Q: Which surface of the target does the binder cover?
A: It covers a patch where two helical stretches meet a loop rich in asparagine, with part of a strand close by. The patch mixes oily side chains with acidic and basic ones, so a binder here has to satisfy both greasy and charged neighbors. The target is the ribosome assembly RNA-binding protein YhbY from a Marinimicrobia bacterium, and the binder is a nanobody, a single antibody domain that reaches its target mainly through three loops, CDR1, CDR2 and CDR3.

Q: How are the outcomes known?
A: Every verdict on binding here comes from a computed estimate of the interface, and the structures are modelled too; nothing is measured. Whether any of these designs really binds is unknown.

Q: What are the two starting chains?
A: Residues are numbered sequentially along each chain as shown.
Target: MNLTSKQRKFLKSKAHHLKPKVLIGKNNISEGVISSIDDSLNTNELIKVRFHEGKVTEDRKKMLADSLKCQVVGCIGKILILFRQNQDKDKQKIKI
Starting binder: EVQLVESGGGLVQAGGSLRLSCVASGIILRLRWMAWYRQPPGNERDWVATILGSRINYADSVKGRFTVSRDNAKNTLYLQMNSLEPEDTATYYCWDFQPEIWGQGTLVTVSS

Modelled complex:
Amino acid sequence: MNLTSKQRKFLKSKAHHLKPKVLIGKNNISEGVISSIDDSLNTNELIKVRFHEGKVTEDRKKMLADSLKCQVVGCIGKILILFRQNQDKDKQKIKI
Amino acid sequence: EVQLVESGGGLVQAGGSLRLSCVASGIILRLRWMAWYRQPPGNERDWVATILGSRINYADSVKGRFTVSRDNAKNTLYLQMNSLEPEDTATYYCWDFQPEIWGQGTLVTVSS
């Protein structure tokens, strides 16, 4: 599932003022942290996640996107912007 | 020093099975978000599966054919590959999410 250039620009704009919802800590990622990201995507659809340490490499972005079945909208330093539209149209908060 | 060492690759006929192993040292696999990736010849690495605790996710292309498991006593991650197809030919890597660590890979060749 790929975002168009227009959709990506729109989502980046909506994400500009958001604060990170979840912190991925130094040397570990727990099942609880992954569940927190999943829950935040279900509730908000568009979120920011902050890495405490380490580079946010392309491989890490891909693993998060594939594992959580979400899209990486963008990355600014250690902050990753994630989007997953709710499958239930009645629960969708962000129209793309 | 943290190391991941893959093994179990080889030549197999289409329809066959292989089990890959990833032995870890310097970390406790049970506590880690780990993945299997593969790199087909001349192509980019593709995600295959992830495991964290009891949470396991698979790429659509391997779902139903591949199974990830972990032996905590041996600190080893496994990839059971069944119903292999020529398209599964690749170097298979295990990967630790954080800190990011790649194994050296093990080659799987599926002949028709």

Q: How does the starting binder sit on the target?
A: In the model, W33 in CDR1 lies against the target's I29, I34, M63, L64 and S67. From CDR2, L52 touches S30, E31 and I34, while R55 rests on I34. In CDR3, W95 meets D59, R60 and M63, F97 reaches I29, F51, R60, M63 and L64, and E100 hydrogen-bonds to T57. Each mutant below is compared with the best design so far, which at first is this one.

Q: Does F97M compromise binding relative to the best design so far?
A: Yes, it is predicted to compromise it, by a plain margin. In CDR3, F97 touches the target's I29, F51, R60, M63 and L64, and its backbone hydrogen-bonds to R60. With M97, the model no longer places the residue reliably. Methionine is oily but not aromatic, so the flat ring is probably what is missed. F97 stays.

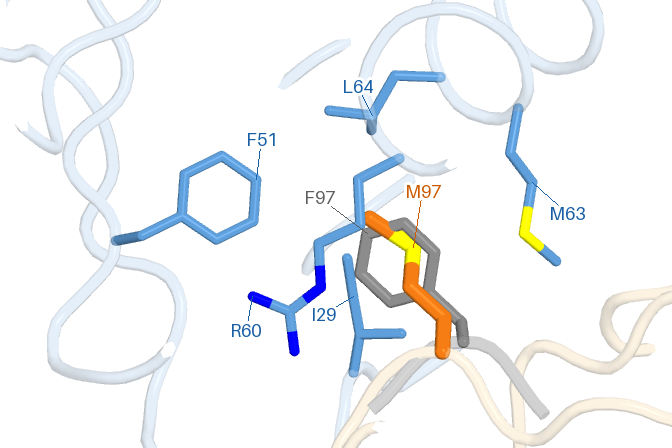
F97M in close-up, with the old side chain gray, the new one orange and the target's I29, F51, R60, M63 and L64 blue. Dashes in these pictures mark polar contacts in a single prediction; the description keeps to bonds found in a majority of the models.

Q: Does the mutant carrying R55K, W95K and F97L weaken or strengthen the association of the binder with the target?
A: It weakens it, and the predicted loss is large. Before the change, R55 in CDR2 touches the target's I34, W95 in CDR3 lies on D59, R60 and M63, and F97 fills its place among I29, F51, M63 and L64. Afterward none of the three has a dependable position. Two aromatic side chains disappear together, which may explain the loss, but the substitutions arrive as a set and none can be blamed alone. All three are dropped.

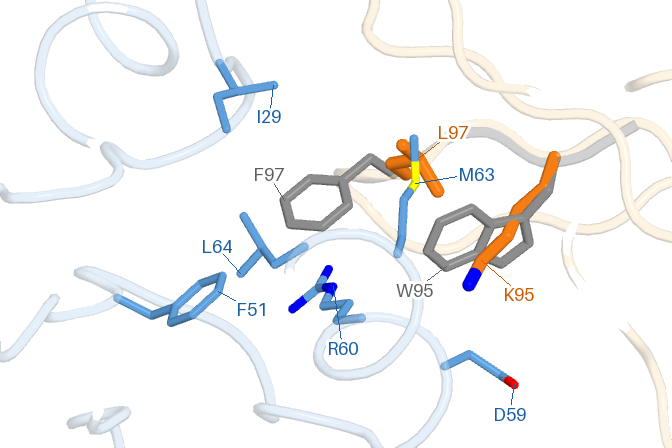
F97L and W95K laid onto the earlier design's pose, near the target's I29, F51, D59, R60, M63 and L64.

Q: Does L31M disrupt the binder's association with the target?
A: No, the predicted association is unaffected. L31 in CDR1 only grazes the target's I29, and M31 does the same. One oily side chain replaces another at the edge of the contact, so little is likely to change. The best design so far keeps L31.

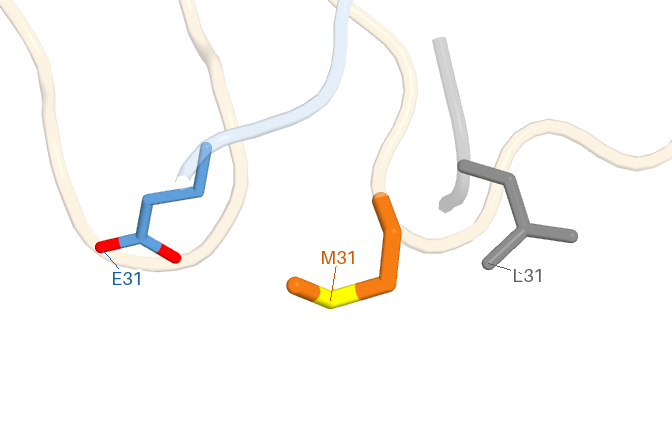
L31M in close-up, with the target's E31 drawn.

Q: Following F97K, how does the binder compare with the best design so far in its binding to the target?
A: It is predicted to bind far worse. F97 sits among the target's I29, F51, M63 and L64, with R60 alongside. K97 has no trustworthy placement in the model. Lysine brings a positive charge to a largely oily setting that already holds the positive R60, a likely reason for the loss. F97 is retained.

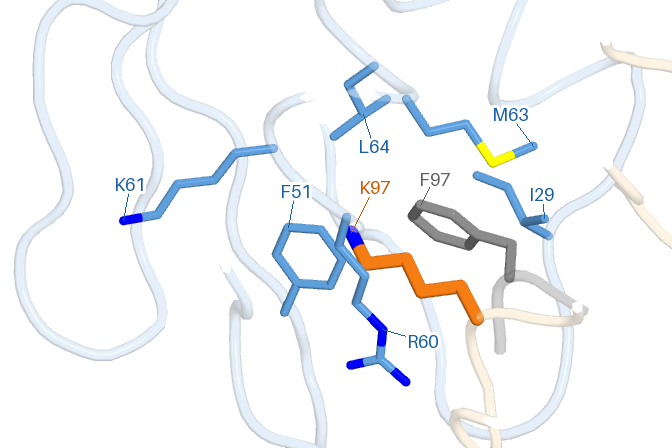
F97K laid onto the earlier design's pose, near the target's I29, F51, R60, K61, M63 and L64.

Q: We would like to know, if possible, whether the F97A mutant should be considered a downgrade from the best design so far.
A: Yes, a downgrade, and a large one by prediction. Alanine is oily enough for the neighborhood of I29, F51, M63 and L64 on the target, but it is far smaller than phenylalanine. It probably leaves much of that surface uncovered, and the model cannot settle where A97 goes. The substitution is not kept.

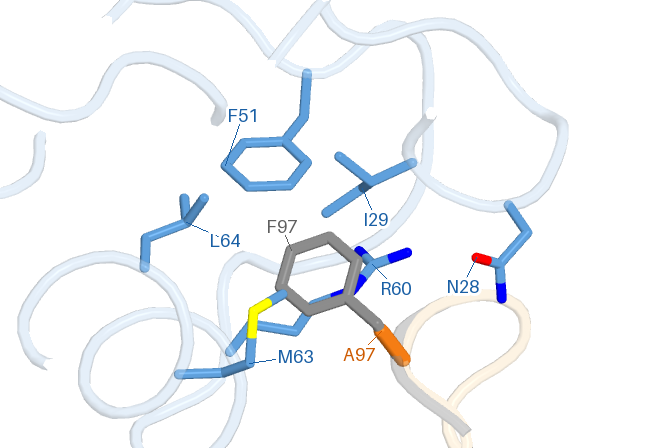
F97A in close-up, with the target's N28, I29, F51, R60, M63 and L64.

Q: What does Y58S do to binding?
A: Nothing notable; predicted binding holds steady. Y58 lies in CDR2 but has no lasting contact with the target, and neither does S58. Losing a large aromatic ring probably costs little where the ring is not touching anything on the target. Y58 remains in the best design so far.

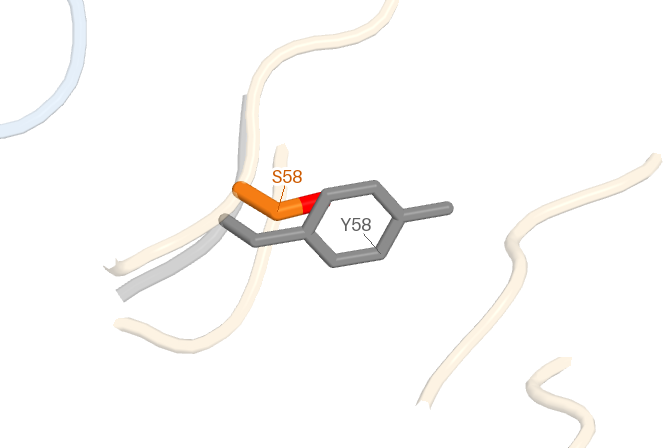
Y58S in close-up, where no target residue is close enough to be drawn.

Q: Does Q98N compromise binding relative to the best design so far?
A: No, it is predicted to match it. The side chain of Q98, in CDR3, hydrogen-bonds to the backbone of the target's G25. N98 keeps that bond and adds others, to the backbone of N27, to N28 and to R60, while the binder's E100 comes to rest on R60. In exchange, A35 in CDR1 loses its touch on M63. The contacts don't explain why the richer bonding brings no predicted gain. Q98 stays.

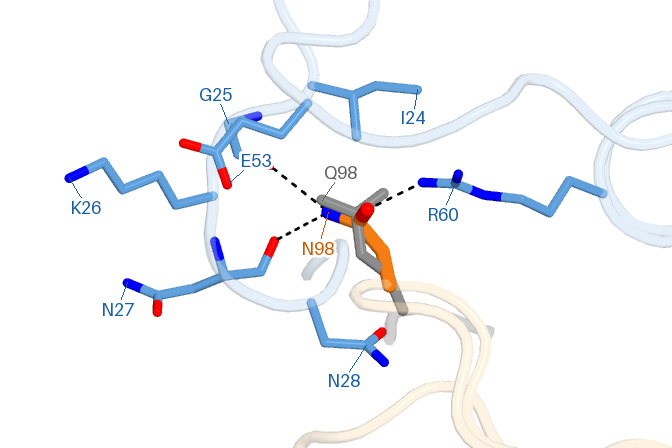
Q98N in close-up, with the target's I24, G25, K26, N27, N28, E53 and R60.

Q: Does the W33E mutant weaken or strengthen the association of the binder with the target?
A: It weakens it, with a large predicted drop. W33 in CDR1 spreads over the target's I29, I34, M63, L64 and S67. E33 finds no stable place there in the model. A negative charge set among mostly oily side chains, with no positive partner in that group, is a plausible cause. W33 is kept.

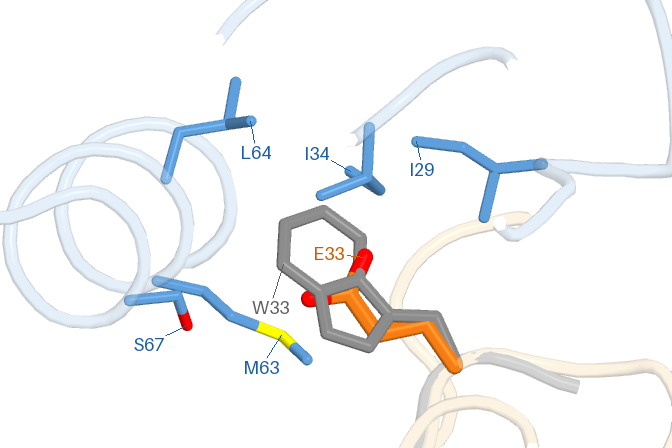
W33E laid onto the earlier design's pose, near the target's I29, I34, M63, L64 and S67.

Q: Does F97R disrupt the binder's association with the target?
A: Yes, the predicted association is badly disrupted. The aromatic contacts of F97 with the target's I29, F51, M63 and L64 give way to a residue the model cannot position with any assurance. Arginine is long, so lack of reach is unlikely to be the problem; its positive charge, close to the target's own R60, is the likelier one. The best design so far is unchanged.

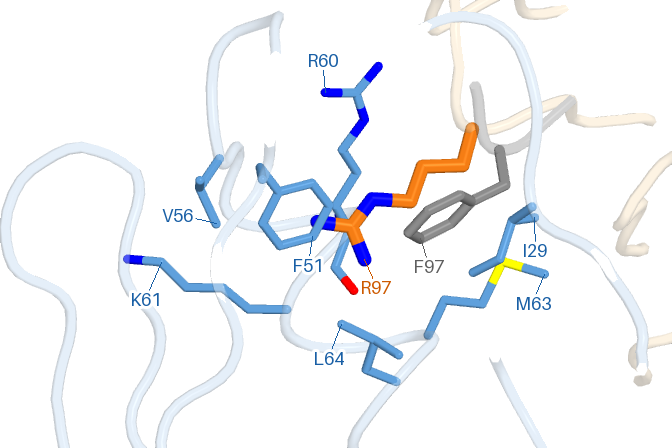
F97R laid onto the earlier design's pose, near the target's I29, F51, V56, R60, K61, M63 and L64.

Q: Following W33S, how does the binder compare with the best design so far in its binding to the target?
A: It is predicted to bind better, by a plain margin. The broad contact of W33 with I29, I34, M63, L64 and S67 is gone. In its place, S33 hydrogen-bonds through its backbone to the target's N28 and through its side chain to the backbone of I29. Elsewhere, W47 gains K62 and A35 loses M63. A small, uncharged, polar residue probably suits this stretch of loop. W33S is carried forward.

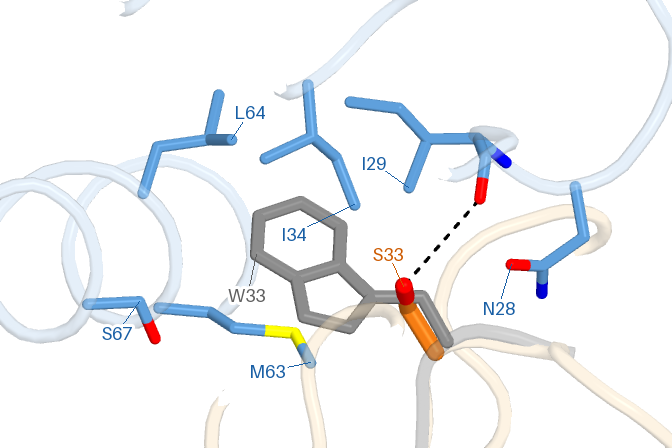
W33S in close-up, with the target's N28, I29, I34, M63, L64 and S67.

Q: We would like to know, if possible, whether F97L, now tried alone and alongside S33, should be considered a downgrade from the best design so far.
A: Yes, a downgrade, and again a large one by prediction. F97 still touches the target's I29, F51, R60, M63 and L64 before the change, and L97 loses any dependable placement. Leucine is oily but lacks an aromatic ring, which is probably what this spot misses. The result suggests that F97L could account for much of the loss in the earlier triple mutant, though the background differs. F97 stays.

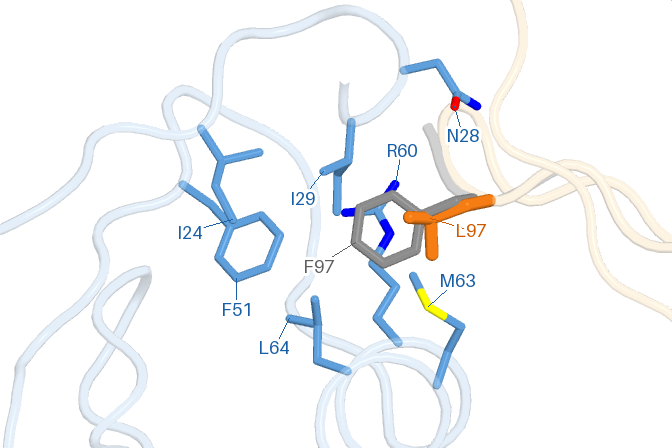
F97L in close-up, with the target's I24, N28, I29, F51, R60, M63 and L64.

Q: What does F97W do to binding?
A: It strengthens binding, plainly, according to the prediction. W97 keeps every contact F97 has, including the backbone hydrogen bond to R60, and also reaches the target's N28. Around it, S33 now touches I29, Y37 meets K62, and W47 trades K62 for S67, while Q98 gives up its hydrogen bonds to the backbones of G25 and N27. A larger aromatic surface likely outweighs those lost bonds. F97W joins W33S in the best design so far.

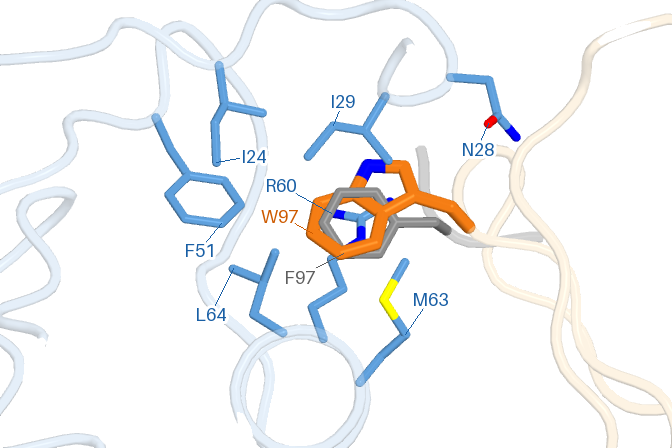
F97W in close-up, with the target's I24, N28, I29, F51, R60, M63 and L64.

Q: Does the mutant combining Y58N, W95L and Q98E compromise binding relative to the best design so far?
A: Yes, the prediction is that it compromises it severely. Y58 merely brushes the target's K69, but W95 lies on D59, R60 and M63, and Q98 touches N27 and N28 and hydrogen-bonds to R60. All three new residues lack a reliable position. Replacing the aromatic W95 may well be costly, yet nothing here separates it from the other two substitutions. None is kept.

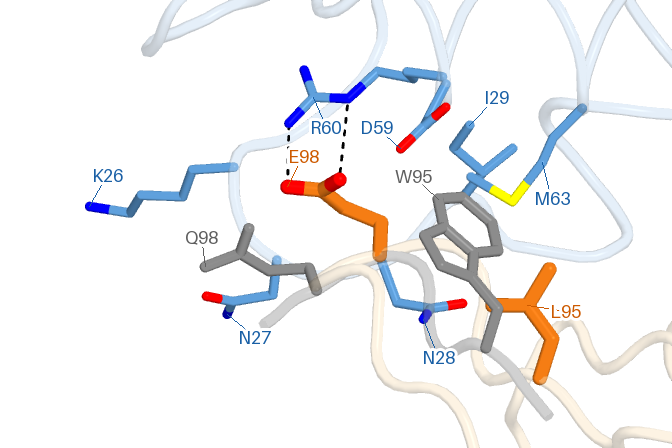
Q98E and W95L in close-up, with the target's K26, N27, N28, I29, D59, R60 and M63.

Q: Does the mutant with R32G, R55A and E100L weaken or strengthen the association of the binder with the target?
A: It weakens it, by a large predicted margin. R32 in CDR1 touches the target's N28, R55 in CDR2 touches E31, and E100 in CDR3 forms a salt bridge with R60 and a hydrogen bond to T57, despite lying near the like-charged D59. The replacements have no settled contacts. Three polar or charged side chains are lost at once, a probable cause as a group, but their shares cannot be told apart. The best design so far keeps all three originals.

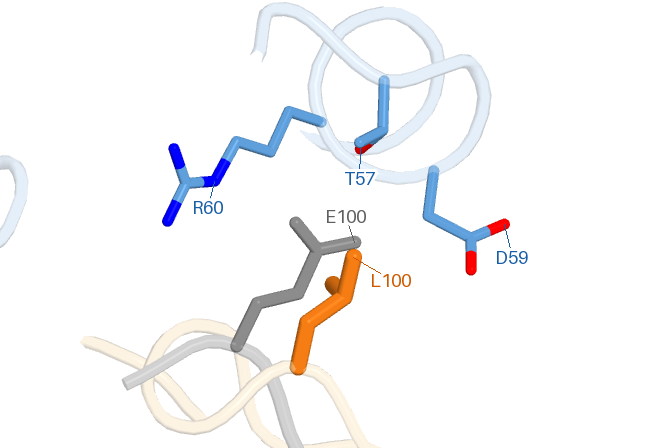
E100L in close-up, with the target's T57, D59 and R60.

Q: Does the combination of L52I, R55W and N57R, all in CDR2, disrupt the binder's association with the target?
A: No, the association is promoted, plainly, by prediction. I52 touches I29 and S30 as well as the I34 that L52 already meets. W55 extends from E31 to I34, S67 and L68. R57 exchanges a hydrogen bond to the backbone of S67 for a salt bridge with D38. Some contacts of S33, D96 and Q98 with the target's loop are lost, though S33 gains a side-chain hydrogen bond to N28. Wider oily contact and a matched charge probably help together; no single substitution can claim the gain. All three are carried forward.

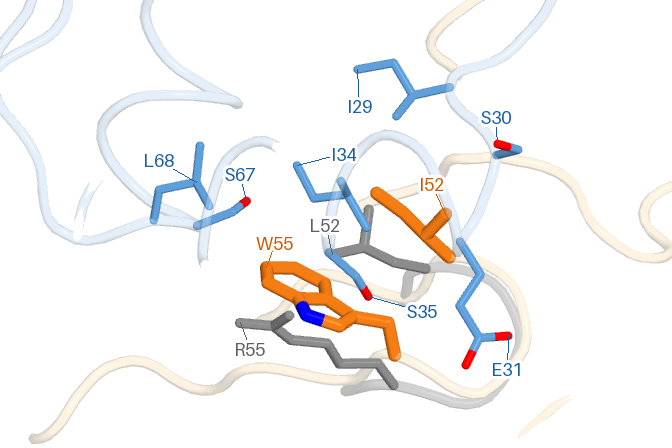
R55W and L52I in close-up, with the target's I29, S30, E31, I34, S35, S67 and L68.

Q: Following G53F, how does the binder compare with the best design so far in its binding to the target?
A: It is predicted to bind comparably. G53 in CDR2 comes only just within reach of the target's E31, whereas F53 rests firmly against it. An aromatic ring beside a lone acidic residue probably has little to gain. G53 stays.

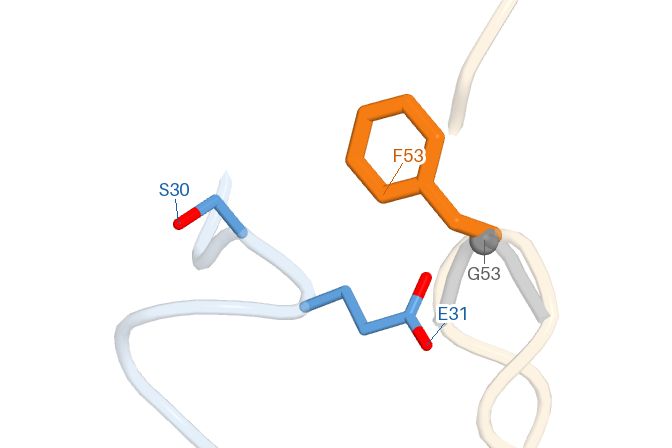
G53F in close-up, with the target's S30 and E31.

Q: We would like to know, if possible, whether the Y58V mutant should be considered a downgrade from the best design so far.
A: No, it is essentially a lateral move in the prediction. Y58 has a marginal contact with the target's K69, and V58 has the same. With so little contact at stake, the size and polarity of the side chain probably matter little. Y58 is retained.

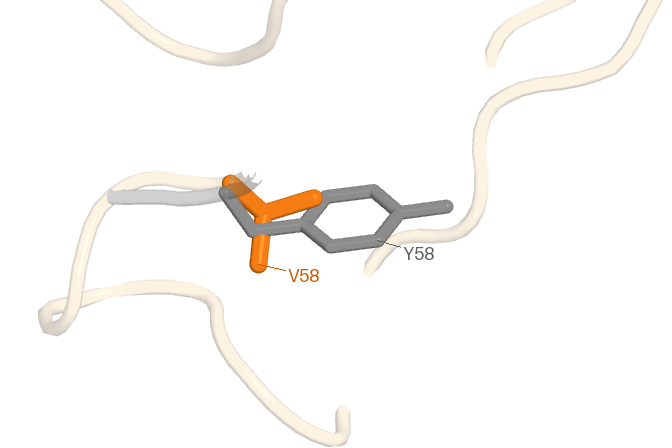
Y58V in close-up, where no target residue is close enough to be drawn.

Q: What does S54P do to binding?
A: Nothing notable; predicted binding holds steady. S54 in CDR2 hydrogen-bonds to the target's E31 through both its backbone and its side chain. P54 only rests against E31, and the neighboring W55 loses its own touch on that residue. The contacts don't explain why these losses leave the prediction level. S54 stays.

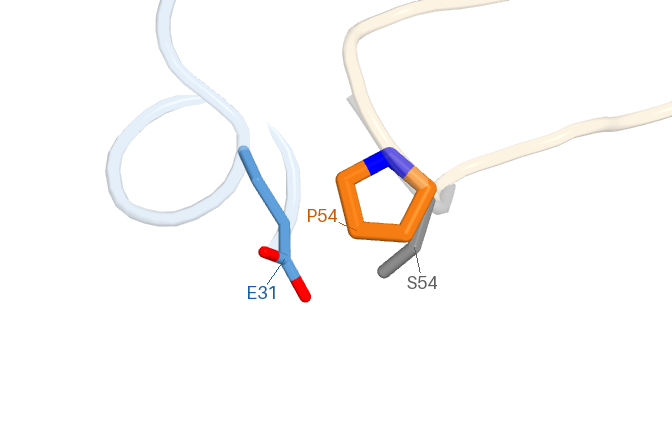
S54P in close-up, with the target's E31.

Q: Which design is the overall best?
A: It is the one carrying W33S, L52I, R55W, N57R and F97W, and it is predicted to bind far better than the starting binder.
Final binder: EVQLVESGGGLVQAGGSLRLSCVASGIILRLRSMAWYRQPPGNERDWVATIIGSWIRYADSVKGRFTVSRDNAKNTLYLQMNSLEPEDTATYYCWDWQPEIWGQGTLVTVSS

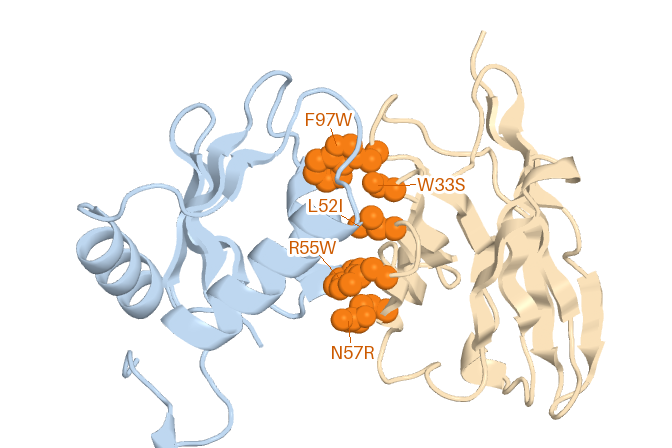
The whole final complex, with the target pale blue, the binder pale orange and the side chains that differ from the start as orange spheres.

Q: What does this target want from a binder?
A: The predictions favor a large aromatic side chain at position 97, facing the target's I29, F51, M63 and L64. Tryptophan does best there, phenylalanine is next, and methionine, leucine, alanine, lysine and arginine all fall short. At 33, beside N28 and I29, they favor small, polar serine over tryptophan, and glutamate is to be avoided.

In CDR2, the favored set is I52 and W55 on the oily and helical surface around I34, with R57 paired to D38, though these are supported only as a group. W95, against D59, R60 and M63, and E100, paired with R60, look worth keeping. Their replacements fail only in company, so that advice is tentative.

Positions 31, 53, 54 and 58 tolerate the single substitutions tried, as does 98 when changed to asparagine, so they promise less. Overall, the predictions favor broad aromatic cover over the oily patch, small polar contacts at the asparagine loop, and charges placed only where the target offers an opposite one.